The binder covers a patch of strands and loops on a peptidase C-terminal archaeal/bacterial domain-containing protein from Actinomadura. This surface combines acidic side chains, a hydrophobic cluster and a run of glycines.

Target sequence: MPATNSAEYRTSADPEIFGIGVDAEYDYGPVPQPSPHGWFGACEHEITIRVAHPDQVAYPLLLEAWDSEPPTPKPLPDVEGTFLLNISSGSLGVNEGGGGFEPEVISVEPGKYYVRISGYGRDSGTSAEDGGERYLAQMWPTG

The starting design is a 68-residue minibinder that meets this surface with two helices and the loop between them.

Starting sequence: PYERFGLTAVEFAVRAMQFLREARRAGLLEEENQIPPGQLSPEERAAQKQRNTAAFVRYLEEQQRAAQ

This is the structural model for those sequences.
Amino acid sequence: MPATNSAEYRTSADPEIFGIGVDAEYDYGPVPQPSPHGWFGACEHEITIRVAHPDQVAYPLLLEAWDSEPPTPKPLPDVEGTFLLNISSGSLGVNEGGGGFEPEVISVEPGKYYVRISGYGRDSGTSAEDGGERYLAQMWPTG
Amino acid sequence: PYERFGLTAVEFAVRAMQFLREARRAGLLEEENQIPPGQLSPEERAAQKQRNTAAFVRYLEEQQRAAQ
């Protein structure tokens, strides 16, 4: 079954990190910090992604809402993680760091979601000059 | 780069994200720094990044001064 809703965005990562976060009430707690050797940080309201190629100007990001878990994407990603977000407002935005915050990139029914992030073009053999690093975020309700 | 504040690049980025989110909600940023980046040209995004970074660096400098 196809995605029920999708949104395309092109984010920057200033300086090395962008976030996908719930645009909701003020008191979320701290922005999650990626671990020193990891590619992500996460809390119940935001996922931060440390990009592999920080010199790339913009990173395509496709966000998809599904009614149930989608198949593993093809081609297989270089990195993948599944996270739990409480999208209490029903609205997700993108945090570009120094580039600012883009609100309401995608809207969904308020609730808790599994969010699977797939990263592409992260390997050292992939040319950053071609703008190859890109991300897919797929979300579906926990039930 | 961010070492004069005792921060790694990742720590700096995370704290900048937090600072800017709080500042926007409190109405403390200039109107030109509150424009969603998706509405900006590449040149305008670069200029906004510079202004936002400068605001955060000034905040860090004030925190250092207050701690002394």

All structures and binding outcomes here are predictions from modeling, not measurements. Each mutant is made from, and compared with, the parent, meaning the best design so far.

## Mutant 1

Binder loop residue Pro37 rests against target Glu96, Gly100, Phe101 and Glu102. Is the binder improved by p.Pro37Arg?

It appears not; predicted binding worsens. Arginine gains a salt bridge to Glu96 and a backbone hydrogen bond to Glu102 but leaves Gly100 and Phe101, while binder Val10, Pro36 and Gln48 also lose contacts. Proline's compact ring probably helps seat the loop.

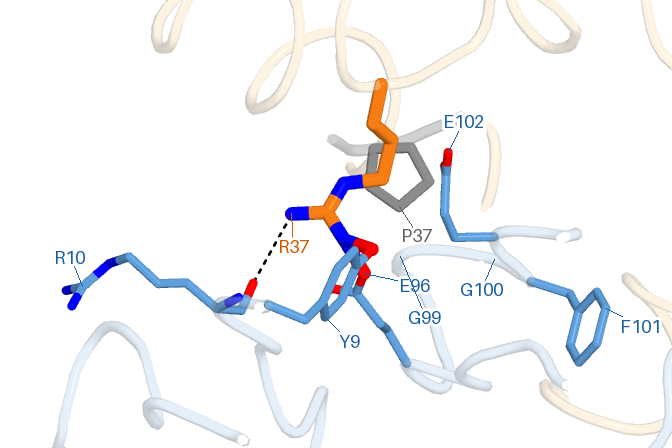
Mutation p.Pro37Arg, with the old side chain gray, the new one orange and target residues, including Glu96, Phe101 and Glu102, blue. Only one of the repeated predictions is pictured each time, with dashes for its possible hydrogen bonds; the description keeps to bonds found in a majority of the models.

## Mutant 2

Lys49, in the binder's second helix, lies against target Asp14, Gly98 and Gly99. What does p.Lys49Gln do to binding?

Nothing notable; predicted binding holds steady. Glutamine keeps those contacts and hydrogen-bonds to target Ser12, suggesting that the positive charge is dispensable.

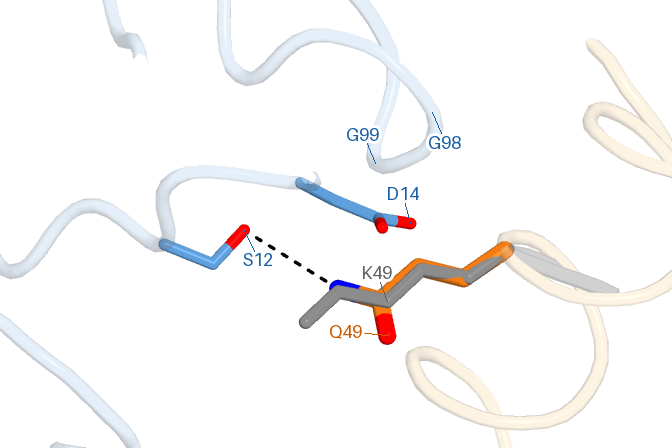
Mutation p.Lys49Gln with target Ser12, Asp14, Gly98 and Gly99.

## Mutant 3

Tyr2, in the binder's opening loop, grazes target Pro15. Does p.Tyr2Ile improve complementarity at the interface?

No, modeled binding is essentially unchanged. Isoleucine finds no lasting contact, but there is probably little to lose here.

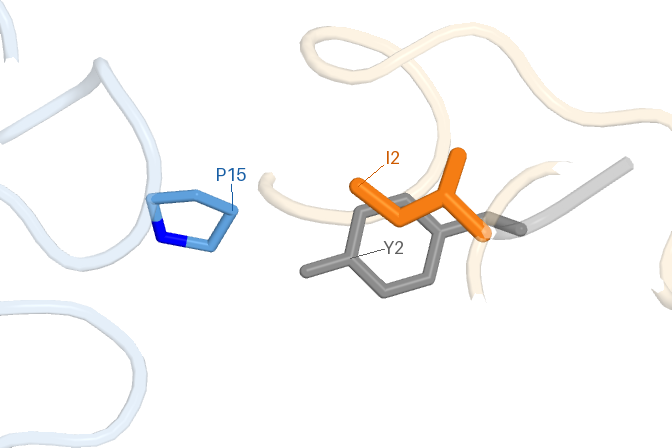
Mutation p.Tyr2Ile with target Pro15.

## Mutant 4

The parent still has Lys49 against target Asp14, Gly98 and Gly99. Is it improved by p.Lys49Arg?

It appears not; the prediction hardly moves. Arginine preserves the packing and adds a salt bridge to Asp14, whose benefit may be offset by the cost of taking charges out of water.

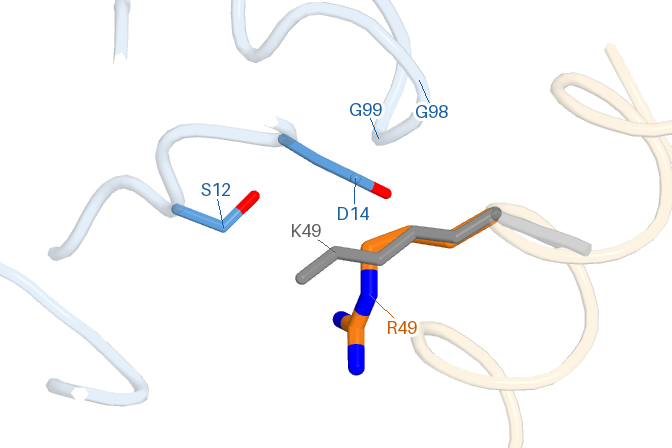
Mutation p.Lys49Arg beside target Ser12, Asp14, Gly98 and Gly99.

## Mutant 5

Binder loop residue Gly38 hydrogen-bonds through its backbone to target Glu102. What does p.Gly38Ser do to binding?

It strengthens predicted binding, and this mutant becomes the parent. Serine retains the backbone bond and adds a side-chain hydrogen bond to the same glutamate, probably anchoring the loop more firmly.

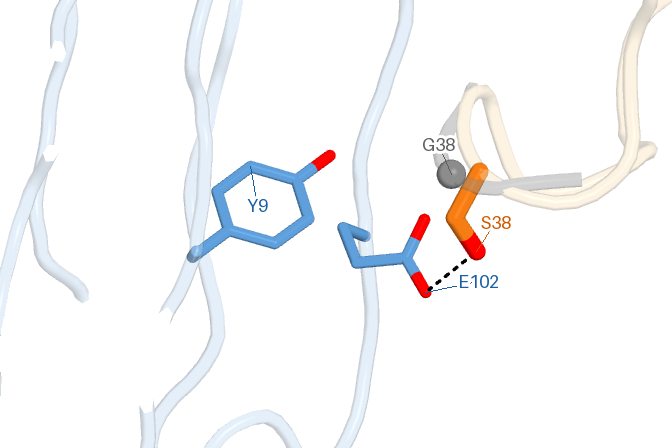
Mutation p.Gly38Ser with target Tyr9 and Glu102.

## Mutant 6

Ala9, in the binder's first helix, touches target Glu16. Does p.Ala9Pro improve the fit?

No, computed binding stays about the same. Proline keeps that contact, and binder Tyr2 settles against target Pro15. Proline often disrupts helices but may be tolerated this near the start of one.

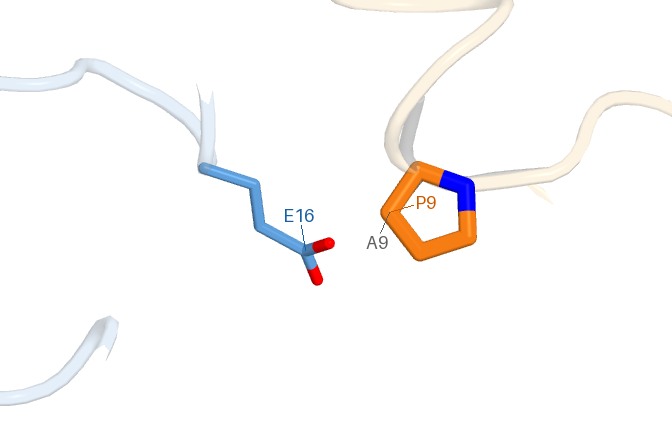
Mutation p.Ala9Pro beside target Glu16.

## Mutant 7

Arg21, in the binder's first helix, forms a salt bridge with target Glu46. Is the binder improved by p.Arg21Leu?

It appears not; modeled binding worsens. Leucine only brushes target Val31, Glu46, Asn95 and Phe101, and binder Phe12 loses touch with target Pro15. This partly polar site probably suits a side chain that can hydrogen-bond.

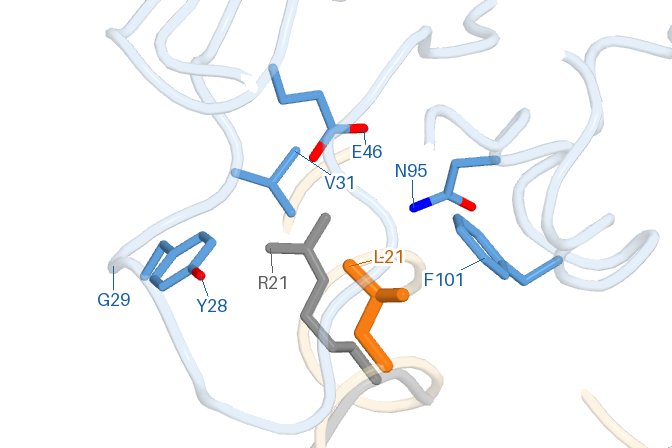
Mutation p.Arg21Leu with target Val31, Glu46, Asn95 and Phe101.

## Mutant 8

The parent's Arg21 remains paired with target Glu46. What does p.Arg21Asn do to binding?

Very little, according to the prediction. Asparagine hydrogen-bonds to target Asn95, while binder Met17 loses contact with target Gly97. Set beside the leucine result, this suggests that another polar interaction can stand in for the salt bridge.

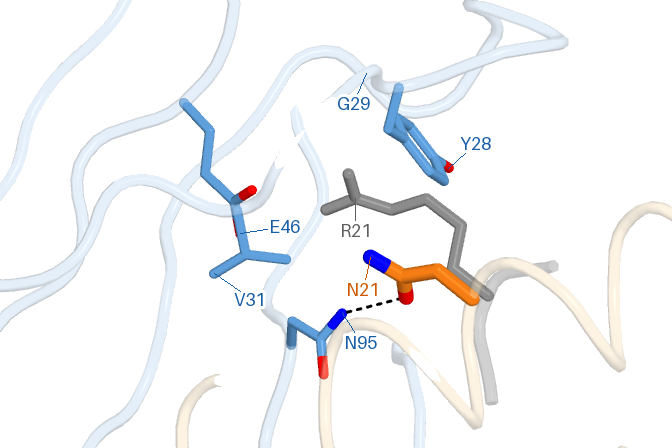
Mutation p.Arg21Asn with target Val31, Glu46 and Asn95.

## Mutant 9

Arg25, further along the binder's first helix, hydrogen-bonds to the backbone of target Tyr26. Does p.Arg25Phe improve complementarity?

No, predicted binding is about level. The ring lies along target Ala24, Glu25, Tyr26 and Asp27 in place of that bond. Perhaps neither interaction contributes much.

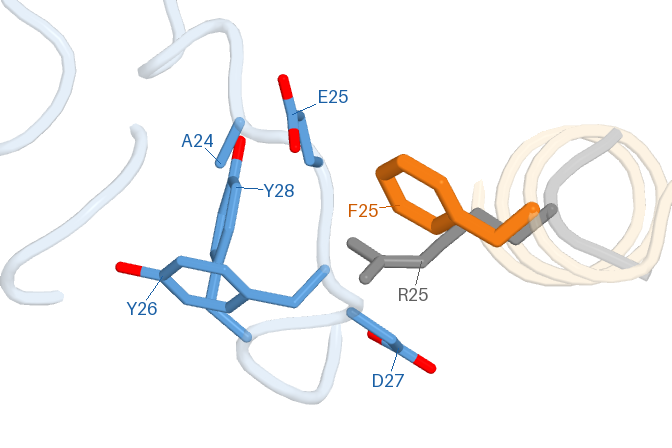
Mutation p.Arg25Phe beside target Ala24 through Tyr28.

## Mutant 10

Ala13, in the binder's first helix, sits against target Pro15 and Ile17. Is the binder improved by p.Ala13Gly?

It appears so; predicted binding strengthens, and Gly13 joins Ser38 in the parent. Glycine makes only faint contact with those residues, so the contacts do not explain the gain. Removing the methyl group might let the helix settle more comfortably.

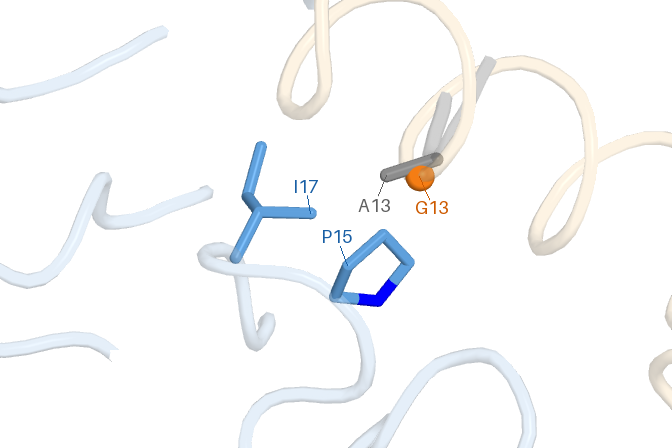
Mutation p.Ala13Gly with target Pro15 and Ile17.

## Mutant 11

In the new parent, Ala9 still touches target Glu16. What does p.Ala9Leu do to binding?

It weakens computed binding. Yet leucine reaches target Pro15 as well as Glu16, and binder Arg21 gains a salt bridge to target Asp27 and a hydrogen bond to the backbone of target Gly29. These gains leave the result unexplained, though the tolerance of alanine and proline suggests that leucine is too bulky.

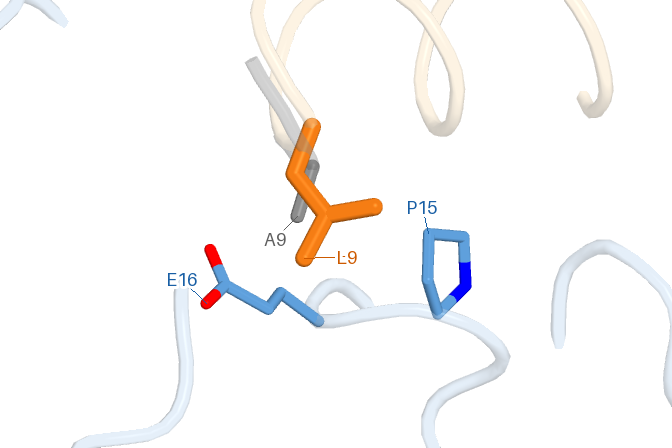
Mutation p.Ala9Leu with target Pro15 and Glu16.

## Mutant 12

Gln18, in the binder's first helix, touches target Val31 and hydrogen-bonds to its backbone. Does p.Gln18Glu improve the fit?

No, expected binding is much the same. Glutamate keeps these interactions, which may be why it is tolerated, and also touches target Pro30. Binder Arg21 gains a hydrogen bond to the target backbone at Gly29, while binder Arg25 loses one at Ala24.

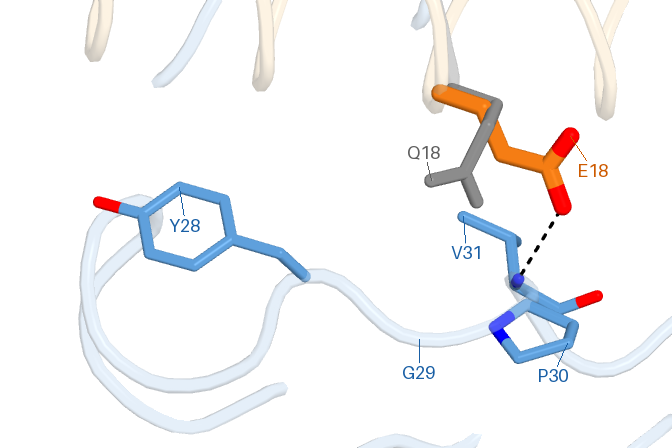
Mutation p.Gln18Glu beside target Tyr28 through Val31.

## Mutant 13

Ala16, in the binder's first helix, has no persistent contact with the target. Is the binder improved by p.Ala16Met?

It appears so; modeled binding strengthens, and Met16 is carried forward. Methionine reaches target Gly98, although binder Arg25 loses its bond to the backbone of target Ala24. Glycine leaves the target's backbone exposed, and the longer nonpolar side chain probably helps by covering it.

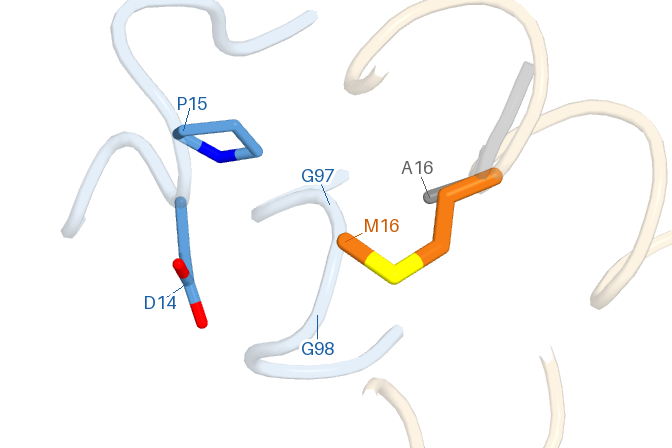
Mutation p.Ala16Met with target Asp14, Pro15, Gly97 and Gly98.

## Mutant 14

Binder Leu20, a helical turn further on, skims target Gly97 and Gly98. What does p.Leu20Ile do to binding?

Nothing notable is predicted. Isoleucine touches the glycines just as lightly, and binder Arg25 loses contact with target Glu25. Moving the side chain's branch apparently brings it no closer.

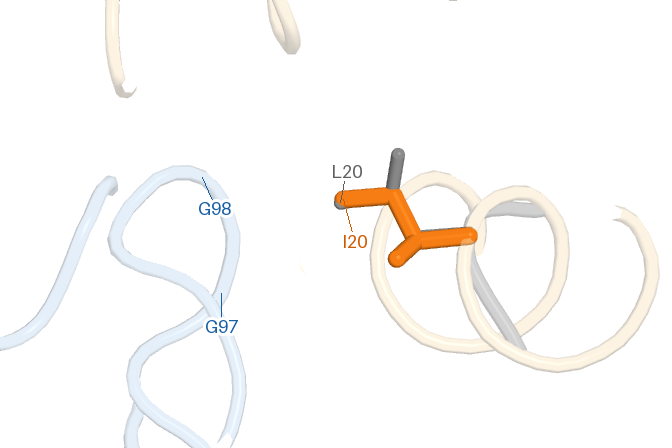
Mutation p.Leu20Ile beside target Gly97 and Gly98.

## Mutant 15

The parent's Met16 rests on target Gly98. Does p.Met16Leu improve complementarity?

No, computed binding holds steady, and methionine stays. Leucine covers target Gly97 and Gly98, suggesting that either nonpolar side chain has enough reach.

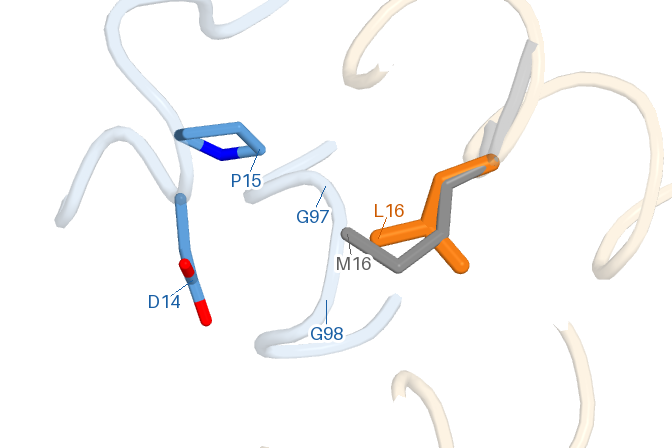
Mutation p.Met16Leu with target Asp14, Pro15, Gly97 and Gly98.

## Mutant 16

Binder Pro37 still nestles against target Glu96, Gly100, Phe101 and Glu102. Is the binder improved by p.Pro37Phe?

It appears not; predicted binding is far worse. Phenylalanine touches target Glu96 and Gly99 and makes a backbone hydrogen bond to Glu102, but gives up the rest of proline's packing. Binder Arg25 and Lys49 lose target Glu25 and Asp14, respectively. As with arginine, a large side chain seems unable to reproduce proline's shape and rigidity.

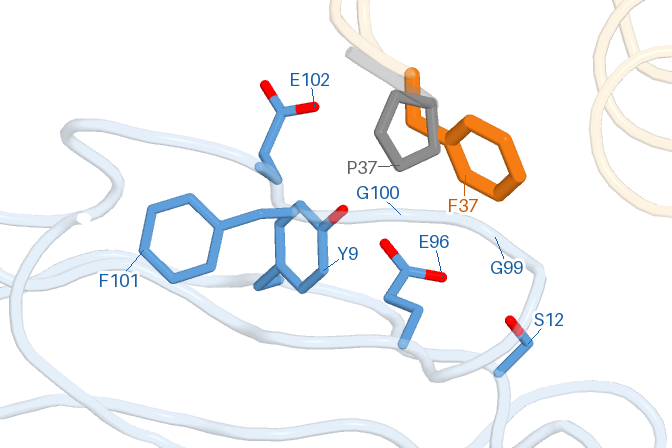
Mutation p.Pro37Phe with target Glu96 and Gly99 through Glu102.

## Mutant 17

Met17, in the binder's first helix, sits among target Ile17, Phe18, Val31, Asn95 and Gly97. What does p.Met17Phe do to binding?

It weakens modeled binding. Phenylalanine keeps those neighbors and adds target Glu96; binder Val10 and Val14 gain contact with target Ile17, while binder Arg25 loses target Glu25. The contacts offer no clear cause, but a rigid ring may fit less well than flexible methionine.

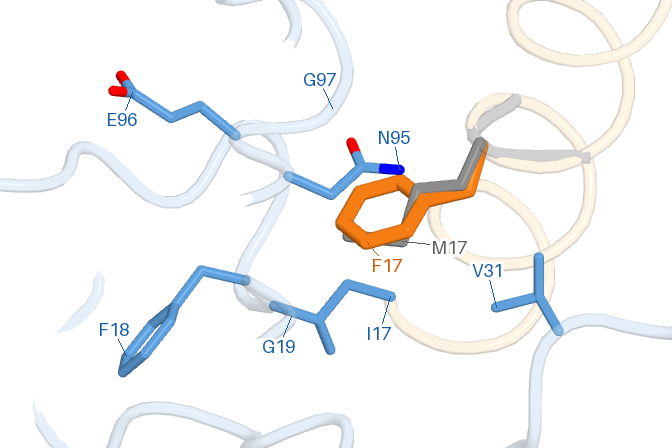
Mutation p.Met17Phe with target Ile17, Phe18, Val31 and Asn95 through Gly97.

## Mutant 18

Binder Arg25 now lies along target Glu25, Tyr26 and Asp27. Does p.Arg25Ala improve the fit?

No, predicted binding is essentially unchanged. Alanine makes no lasting contact, while binder Gln18 picks up target Pro30. With phenylalanine also neutral, this position probably contributes little.

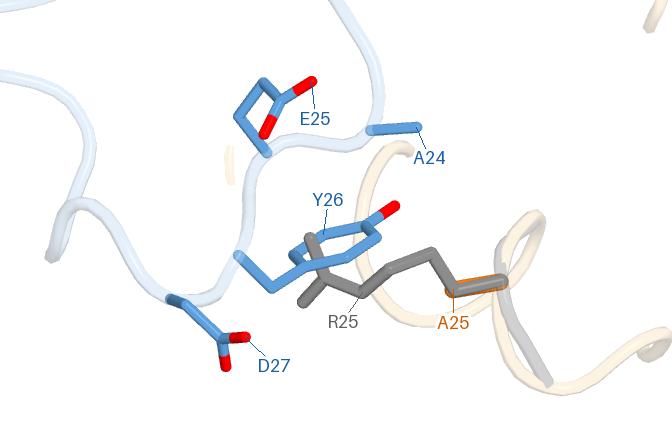
Mutation p.Arg25Ala beside target Ala24 through Asp27.

## The resulting design

The best design is mutant 13, which carries p.Gly38Ser, p.Ala13Gly and p.Ala16Met. It is predicted to bind far better than the starting design, and its interface is modeled with confidence.

Final sequence: PYERFGLTAVEFGVRMMQFLREARRAGLLEEENQIPPSQLSPEERAAQKQRNTAAFVRYLEEQQRAAQ

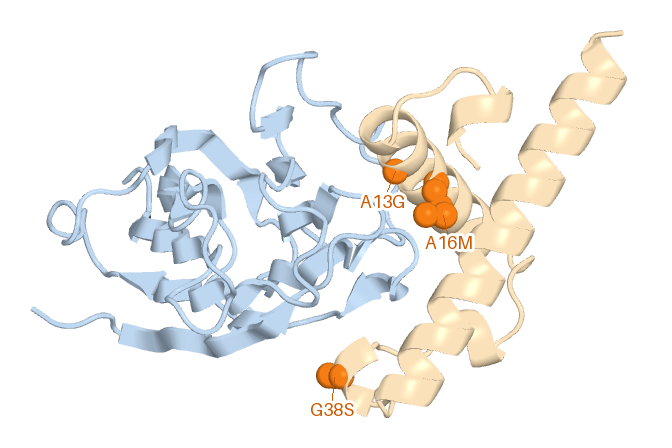
The final complex, with the target pale blue, the binder pale orange and side chains that differ from the start as orange spheres.

## What this target wants from a binder

In the binder's first helix, the predictions favor flexible Met17 against the target's hydrophobic cluster, methionine or leucine at position 16 over target Gly98, and glycine rather than alanine at 13. They also favor a compact residue at binder position 9 and a polar one at 21 that can reach target Glu46 or Asn95. In the binder's loop, they favor Pro37 against the target strand from Gly100 to Glu102, with Ser38 hydrogen-bonding to that glutamate.

The substitutions tried at binder positions 2, 18, 20, 25 and 49 make little computed difference. The predictions disfavor leucine at 9 or 21, phenylalanine at 17, and arginine or especially phenylalanine at 37. Even on this acidic surface, an added salt bridge does not ensure better predicted binding; a side chain whose size and shape suit its site appears to matter more.